The target is a DUF4268 domain-containing protein from Flavobacteriales, possibly just one domain of it: MWLEEFKDWIIVNYPILKEDIRQSPREIAKQSIVIDFENDFEIKRFTVWDDFSCVYESIIIETEKINVLKRQEFKSIEELKVIFDYFYNN

The starting antibody Fv, numbered sequentially along each chain, is: VH: QVQLQETGGGLVQPGGSMKISCVTSGFDPDVDYTSWVRQSPGKGLEWVAEIRLILGRPTTYYAPSVKGRFTVSRDDSQNMVYLQMNNLRAEDTGIYYCAQYPPGLIAAAYWGQGTTVTVSS VL: DIVLTQTPLTLPVSPGQRATISCRASQSVENLGENILNWYQQKPGQPPKLLVHAGSNLASGVPARFSGSGSGTDFTLTIHPVEPEDFATYYCQQSRELPFTFGGGTKLEIK

Modelled complex:
């Protein structure tokens, strides 16, 4: 439920990402959402699971070097929103 | 349950070419990141190449030891990942595994059984 | 490239004892406080099996007798107590930067 609420929040607040949100098949017990985006410099991915964990990652396109790779746990959807906002804008 | 299977290994002469395959069915959306990892008695485990599907497009990465000689590709209609190996050398001999990452997991959680490539006269 | 050095190369232990396997990286594998260092187990004739990801997180289905620790450049896999099915080769692996690299392996042997 809260994973769907997070997806809806992304669509409202970051509508450009709407077509780049992928969700795990419902047959999989551990549900996840993956959000891809890029700029001219790096390719970025945000992954969140229904166990209250996320990973965010980016690779510099020119060098193929990992710029960001972080695993983080959170306690609420509001915490998750803050984590995503920071990653998207930085 | 995720099932990976490699095929196409065998004997090839130095300077020759070979294409090996990985069936990735039973695994979606987790086919985004697929790596080829090889293993030999003298060198142990070595990451070779990776293909990622990001924003609907494939992006490829290669170890320095194979860059320019190997090409990784995918055919999503057949749930296949391929490794085209050209200008093969004796040091390319080994067991080739395909391995996959769950989304956002930074480690390979799923491995096939491997296919053996032997580069020898 | 980040070079991973495992010690010892061979570790004889008896079932019930503690096994400690070291992995040292030539440069830090940390990104934003996350240690991007994984551990795999491999038995003869089988592919590697993921045990620990990101320094200390046990993979699904891995018994609690396995633990990963360390940070930056120095990492440890601990098995306590060692069970008969744990005799295998163990590899560390970094995913901090391309090319990803593996340690040379540590063979855990019955004493």

All structures and binding effects here are computed rather than measured, and they may be mistaken.

The first variant pairs heavy-chain G104→S with I106→L, and predicted binding is essentially unchanged. In CDR-H3, the glycine only grazes the target, whereas serine rests against target W49 and hydrogen-bonds through its backbone to target R71. Leucine covers target L69 much as isoleucine does. Elsewhere, heavy-chain D30 gains a backbone hydrogen bond to target R45, while heavy-chain L55 slips off target F37. The starting design remains the running best.

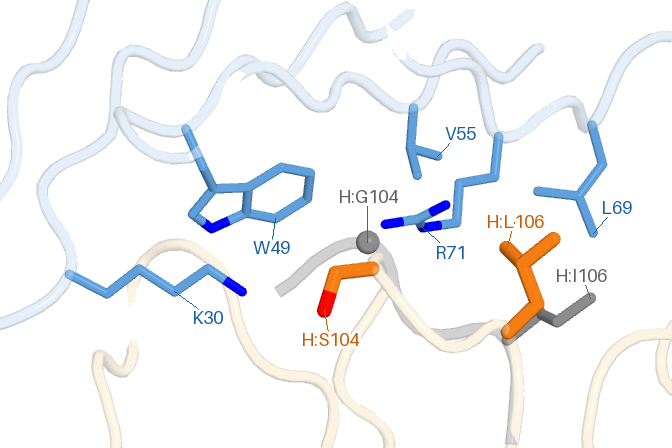
Heavy-chain G104→S and I106→L near target W49, L69 and R71, with the old binder laid onto the new pose, old side chains in gray, new ones in orange and target residues in blue. In every panel, a dashed line is a polar contact in that particular model; a bond that most other predictions lack is treated as absent in the text.

With heavy-chain D32→Q and L55→F, predicted binding is stronger. Glutamine in CDR-H1 gives up the aspartate's salt bridges to target R22 and R45 and finds no lasting partner. Phenylalanine in CDR-H2 keeps the leucine's backbone hydrogen bond to target D36 and its packing against target D20, D36, F37 and E38. The larger ring may cover that strand surface better, though the two swaps cannot be separated. Both enter the running best, despite the further loss of a salt bridge between heavy-chain R57 and target E38.

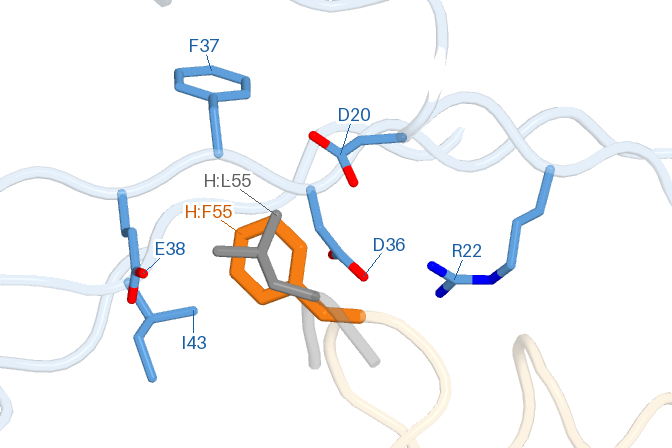
Heavy-chain L55→F beside target D20, D36, F37 and E38.

Heavy-chain D30→G and F55→L, together with light-chain E34→L, are predicted to destabilize the complex severely. No reliable pose emerges, so only the old contacts offer clues. Glycine removes a side chain that leans on target R22, and it may loosen the backbone that bonds to target R45. Position 55 loses its ring, and position 34 loses an acid near target K70 and R71. Any of these could contribute, and none is kept.

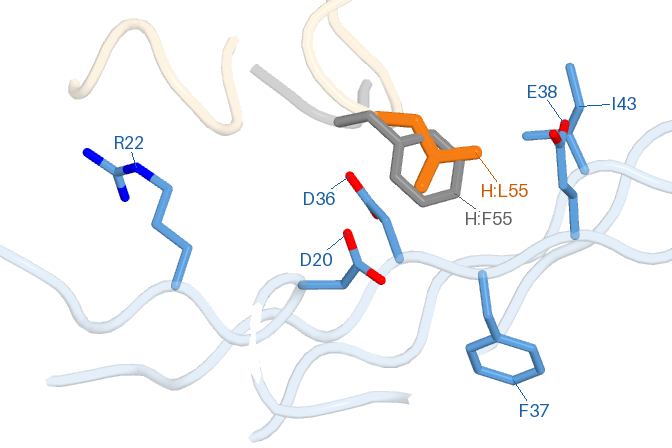
Heavy-chain F55→L with target D20, D36, F37 and E38.

Next come heavy-chain Y33→F and I54→L, which are computed to be unfavorable. The tyrosine hydrogen-bonds to target R45 and E57, while phenylalanine, lacking the hydroxyl, holds no stable contact. Leucine at 54 sits more closely against target I43 than isoleucine does. The missing hydroxyl is the likelier cause, since these charged partners suit a polar group, and the running best stands.

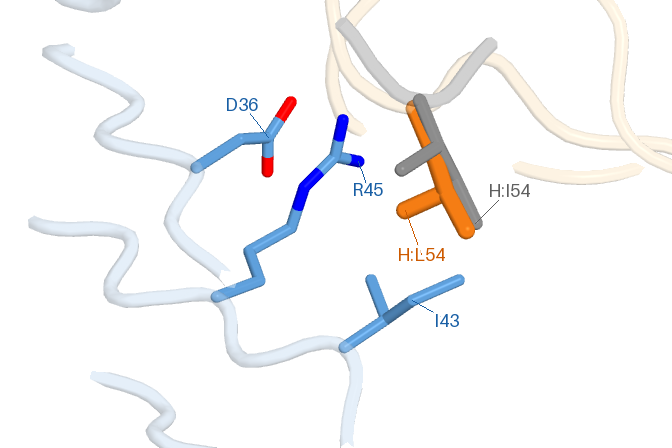
Heavy-chain I54→L next to target D36, I43 and R45.

Heavy-chain F27→Y and D30→N leave predicted binding about where it is. Either ring at 27 only brushes target I28. Asparagine at 30 still leans on target R22, but a hydrogen bond to the backbone of target Q23 replaces the one to target R45. This suggests that position 30 can do without a negative charge. Neither swap is carried forward.

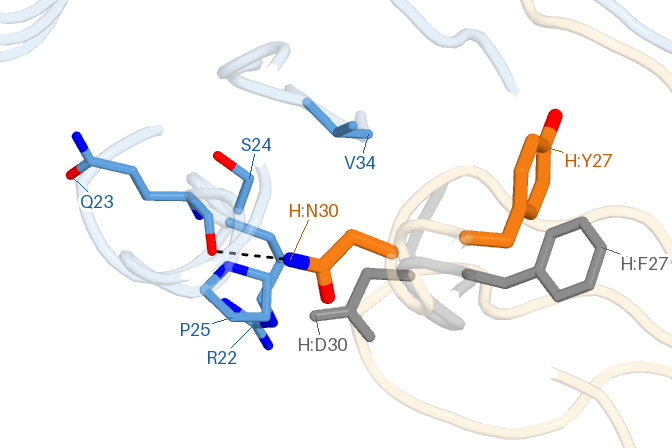
Heavy-chain D30→N and F27→Y, shown with target R22, Q23, S24 and P25.

Combining heavy-chain V31→A with G104→S is predicted to stabilize the complex. Alanine largely gives up the valine's packing on target V34. Serine retains the glycine's backbone hydrogen bond to target R71, adds packing on target W49 and hydrogen-bonds to target D51. Heavy-chain D28 also picks up a bond to target S32. The same serine brings no net gain in the first variant, so any benefit seems to depend on the surrounding sequence. This becomes the running best.

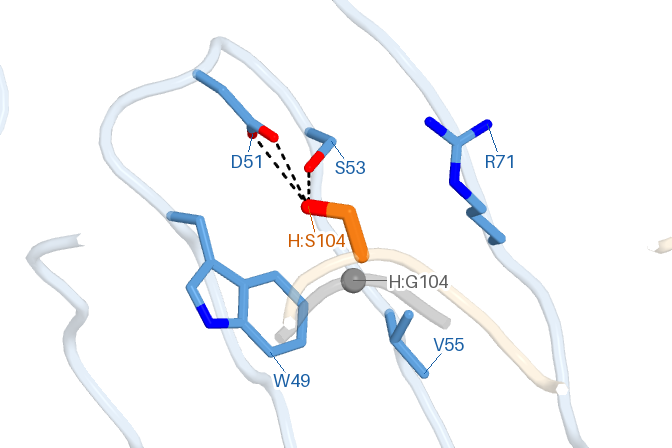
Heavy-chain G104→S among target W49, D51 and R71.

For light-chain N31→Y and L32→Y, predicted binding is far weaker. In the running best, these CDR-L1 residues lie along a target strand: the asparagine hydrogen-bonds to the backbone of target N67 and L69, and the leucine packs on target K70 and bonds to it through its own backbone. Two bulky rings may disrupt that close fit, but the variant has no dependable pose to confirm this. It is dropped.

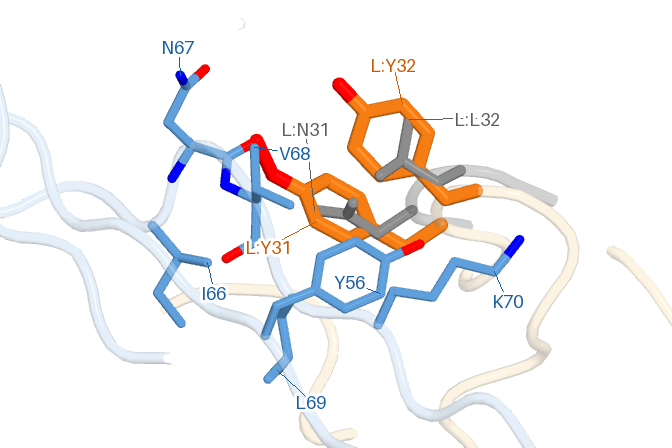
Light-chain N31→Y and L32→Y alongside target N67, V68, L69 and K70.

Heavy-chain R52→K with light-chain L98→M is computed to be roughly neutral. Lysine preserves the arginine's salt bridge to target E57, and methionine takes over the leucine's packing on target I66. Each swap conserves the relevant chemistry, positive charge in one case and a nonpolar side chain in the other. The running best is unchanged.

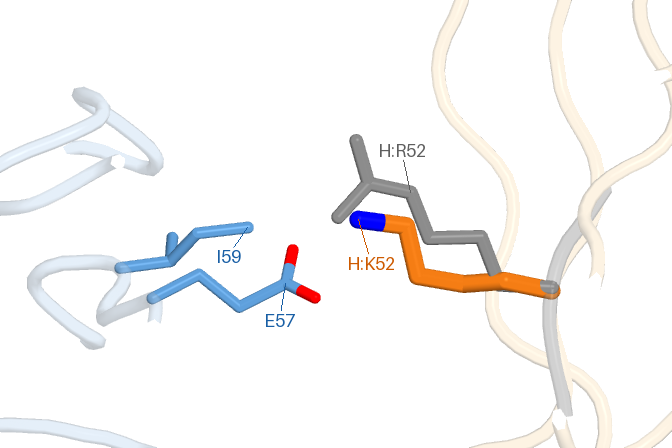
Heavy-chain R52→K with target E57 and I59.

Predicted binding is much weaker with heavy-chain D28→E and L53→H. The aspartate nestles against target S24 and P25 and hydrogen-bonds to target S32, while the leucine's backbone bonds to target R45. A longer acid might overshoot, or histidine might disturb CDR-H2, but without a credible pose the cause stays open. Both swaps are discarded.

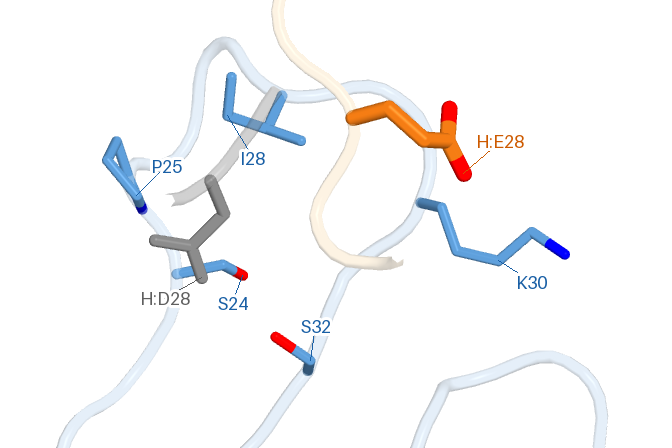
Heavy-chain D28→E near target S24, P25 and S32, with the variant laid onto the earlier design's pose.

The pairing of heavy-chain A31→Y and S104→L is predicted to destabilize the complex. Tyrosine reaches much farther than alanine, packing on target Q23, S24 and S32 through V34 and hydrogen-bonding to the target backbone there. Leucine still touches target W49 but loses the serine's bonds to target D51 and R71, and heavy-chain D28 lets go of target S32. Those losses may outweigh the new surface, or the ring may crowd its neighbors. The running best stays.

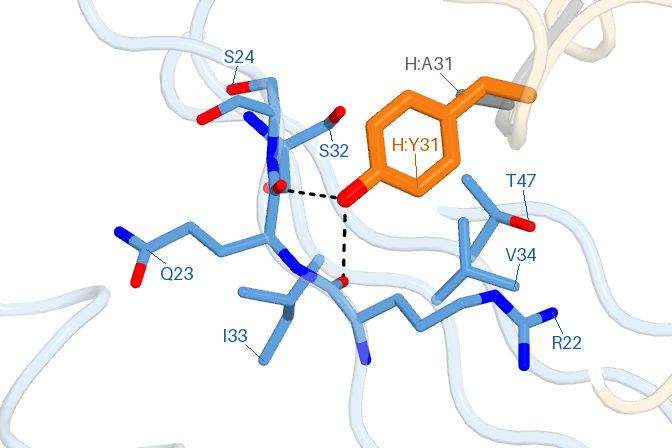
Heavy-chain A31→Y beside target R22, Q23, S24, S32, I33 and V34.

Shortening two light-chain acids, E34→D and E97→D, is computed to be favorable. At 34, aspartate keeps the hydrogen bond to the backbone of target R71 and adds a salt bridge to target K70. At 97, in CDR-L3, it keeps the salt bridge to target K65, packs against that lysine and gains a bond to the backbone of target I66. The shorter side chains plausibly place their charges better, and both join the running best.

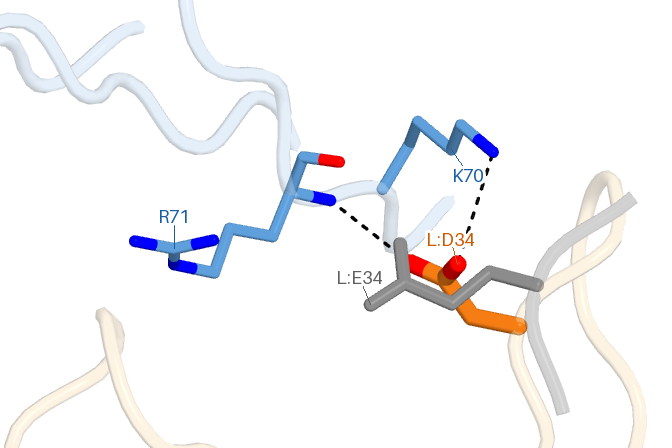
Light-chain E34→D facing target K70 and R71.

Heavy-chain G26→R plus light-chain L32→D gives weaker predicted binding. Arginine forms a salt bridge to target E27 where glycine hardly meets the target, and aspartate retains the leucine's contacts with target K70. Light-chain D97 loses its bond to the backbone of target I66, but otherwise the contacts do little to explain the decline. Neither swap is retained.

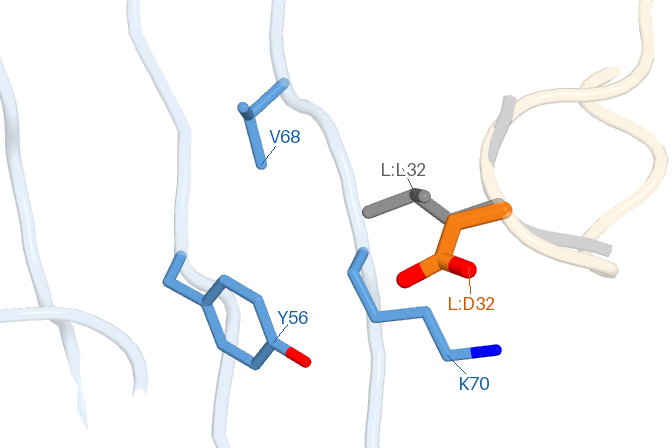
Light-chain L32→D with target Y56, V68 and K70.

Threonines at two sites, heavy-chain D30→T and light-chain S95→T, are predicted to stabilize the complex. At 30, threonine keeps the packing on target R22 and the backbone bond to target R45, and it also reaches target V34, a nonpolar partner suited to its methyl group. At 95, both serine and threonine only skim target I66 and L69. The contacts point toward position 30, without isolating it, and both swaps are carried forward.

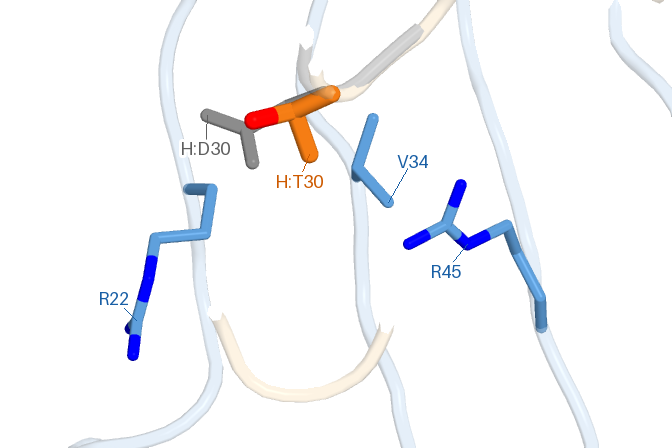
Heavy-chain D30→T against target R22, V34 and R45.

With heavy-chain P102→D and I106→L and light-chain F100→Y, predicted binding is stronger. The proline has no lasting target contact, whereas aspartate forms a salt bridge to target K30, which heavy-chain S104 now hydrogen-bonds as well. Leucine maintains the packing on target L69, and tyrosine largely withdraws from target I66. Light-chain D1 also gains a salt bridge to target K65. The new charge pairs offer the most plausible explanation, and all three swaps enter the running best.

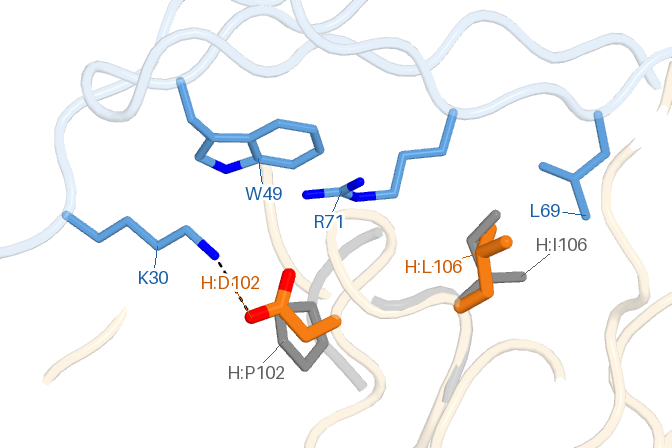
Heavy-chain I106→L and P102→D near target K30, W49, L69 and R71.

Heavy-chain G26→L with light-chain I36→E is computed to be highly unfavorable, and no trustworthy pose results. The isoleucine packs on target L69, so glutamate would put a charge against a nonpolar patch. The glycine scarcely touches target I28, but both variants that replace it fare worse, hinting that the loop may need its flexibility. The running best is kept.

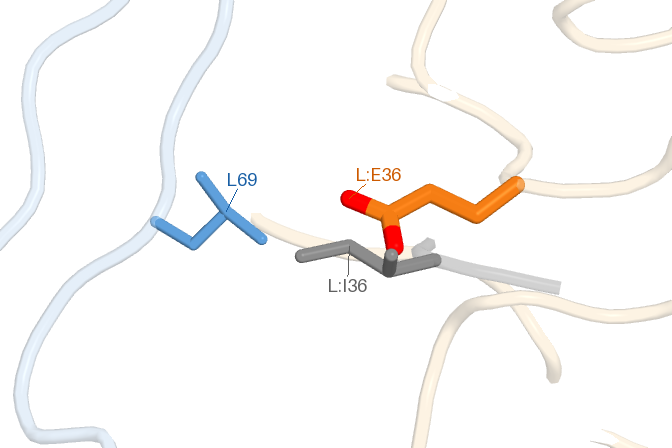
Light-chain I36→E next to target L69.

The overall best carries heavy-chain D30→T, V31→A, D32→Q, L55→F, P102→D, G104→S and I106→L, with light-chain E34→D, S95→T, E97→D and F100→Y. Its predicted binding is far stronger than the starting design's, and its interface is modelled with confidence: VH: QVQLQETGGGLVQPGGSMKISCVTSGFDPTAQYTSWVRQSPGKGLEWVAEIRLIFGRPTTYYAPSVKGRFTVSRDDSQNMVYLQMNNLRAEDTGIYYCAQYDPSLLAAAYWGQGTTVTVSS VL: DIVLTQTPLTLPVSPGQRATISCRASQSVENLGDNILNWYQQKPGQPPKLLVHAGSNLASGVPARFSGSGSGTDFTLTIHPVEPEDFATYYCQQTRDLPYTFGGGTKLEIK

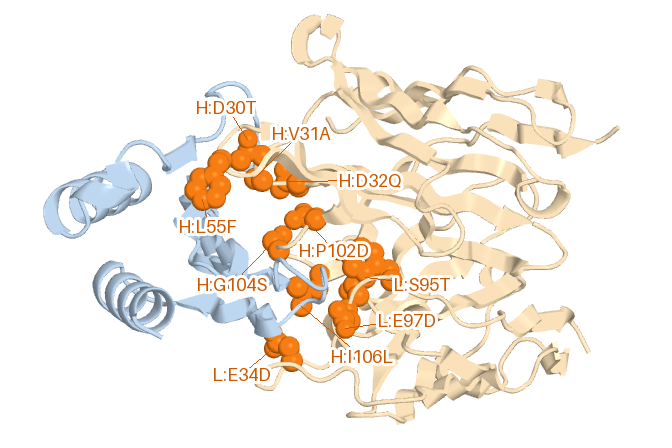
The whole final complex, with the target in pale blue, the binder in pale orange and side chains that differ from the start as orange spheres.

Against this target, the predictions favor short acids facing the lysines: heavy-chain D102 at target K30, light-chain D34 at target K70 and light-chain D97 near target K65. Target E57 suits a positive charge at heavy-chain 52 and the hydroxyl of heavy-chain Y33, which also engages target R45. Small polar residues fit heavy-chain 30, beside target R22 and V34, and heavy-chain 104, beside target W49 and R71.

For packing, they favor phenylalanine at heavy-chain 55 over target D36 to E38, and aliphatic side chains at heavy-chain 106 and light-chain 36 and 98 against target L69 and I66. Light-chain N31 and L32 appear worth keeping for their hydrogen bonds along the target strand from N67 to K70.

Because every swap comes with at least one other, the cautions are inferences. The predictions discourage losing the hydroxyl of heavy-chain Y33, replacing heavy-chain G26, D28 or L53, adding bulk at heavy-chain 31 and 104 or light-chain 31 and 32, and placing an acid against target L69.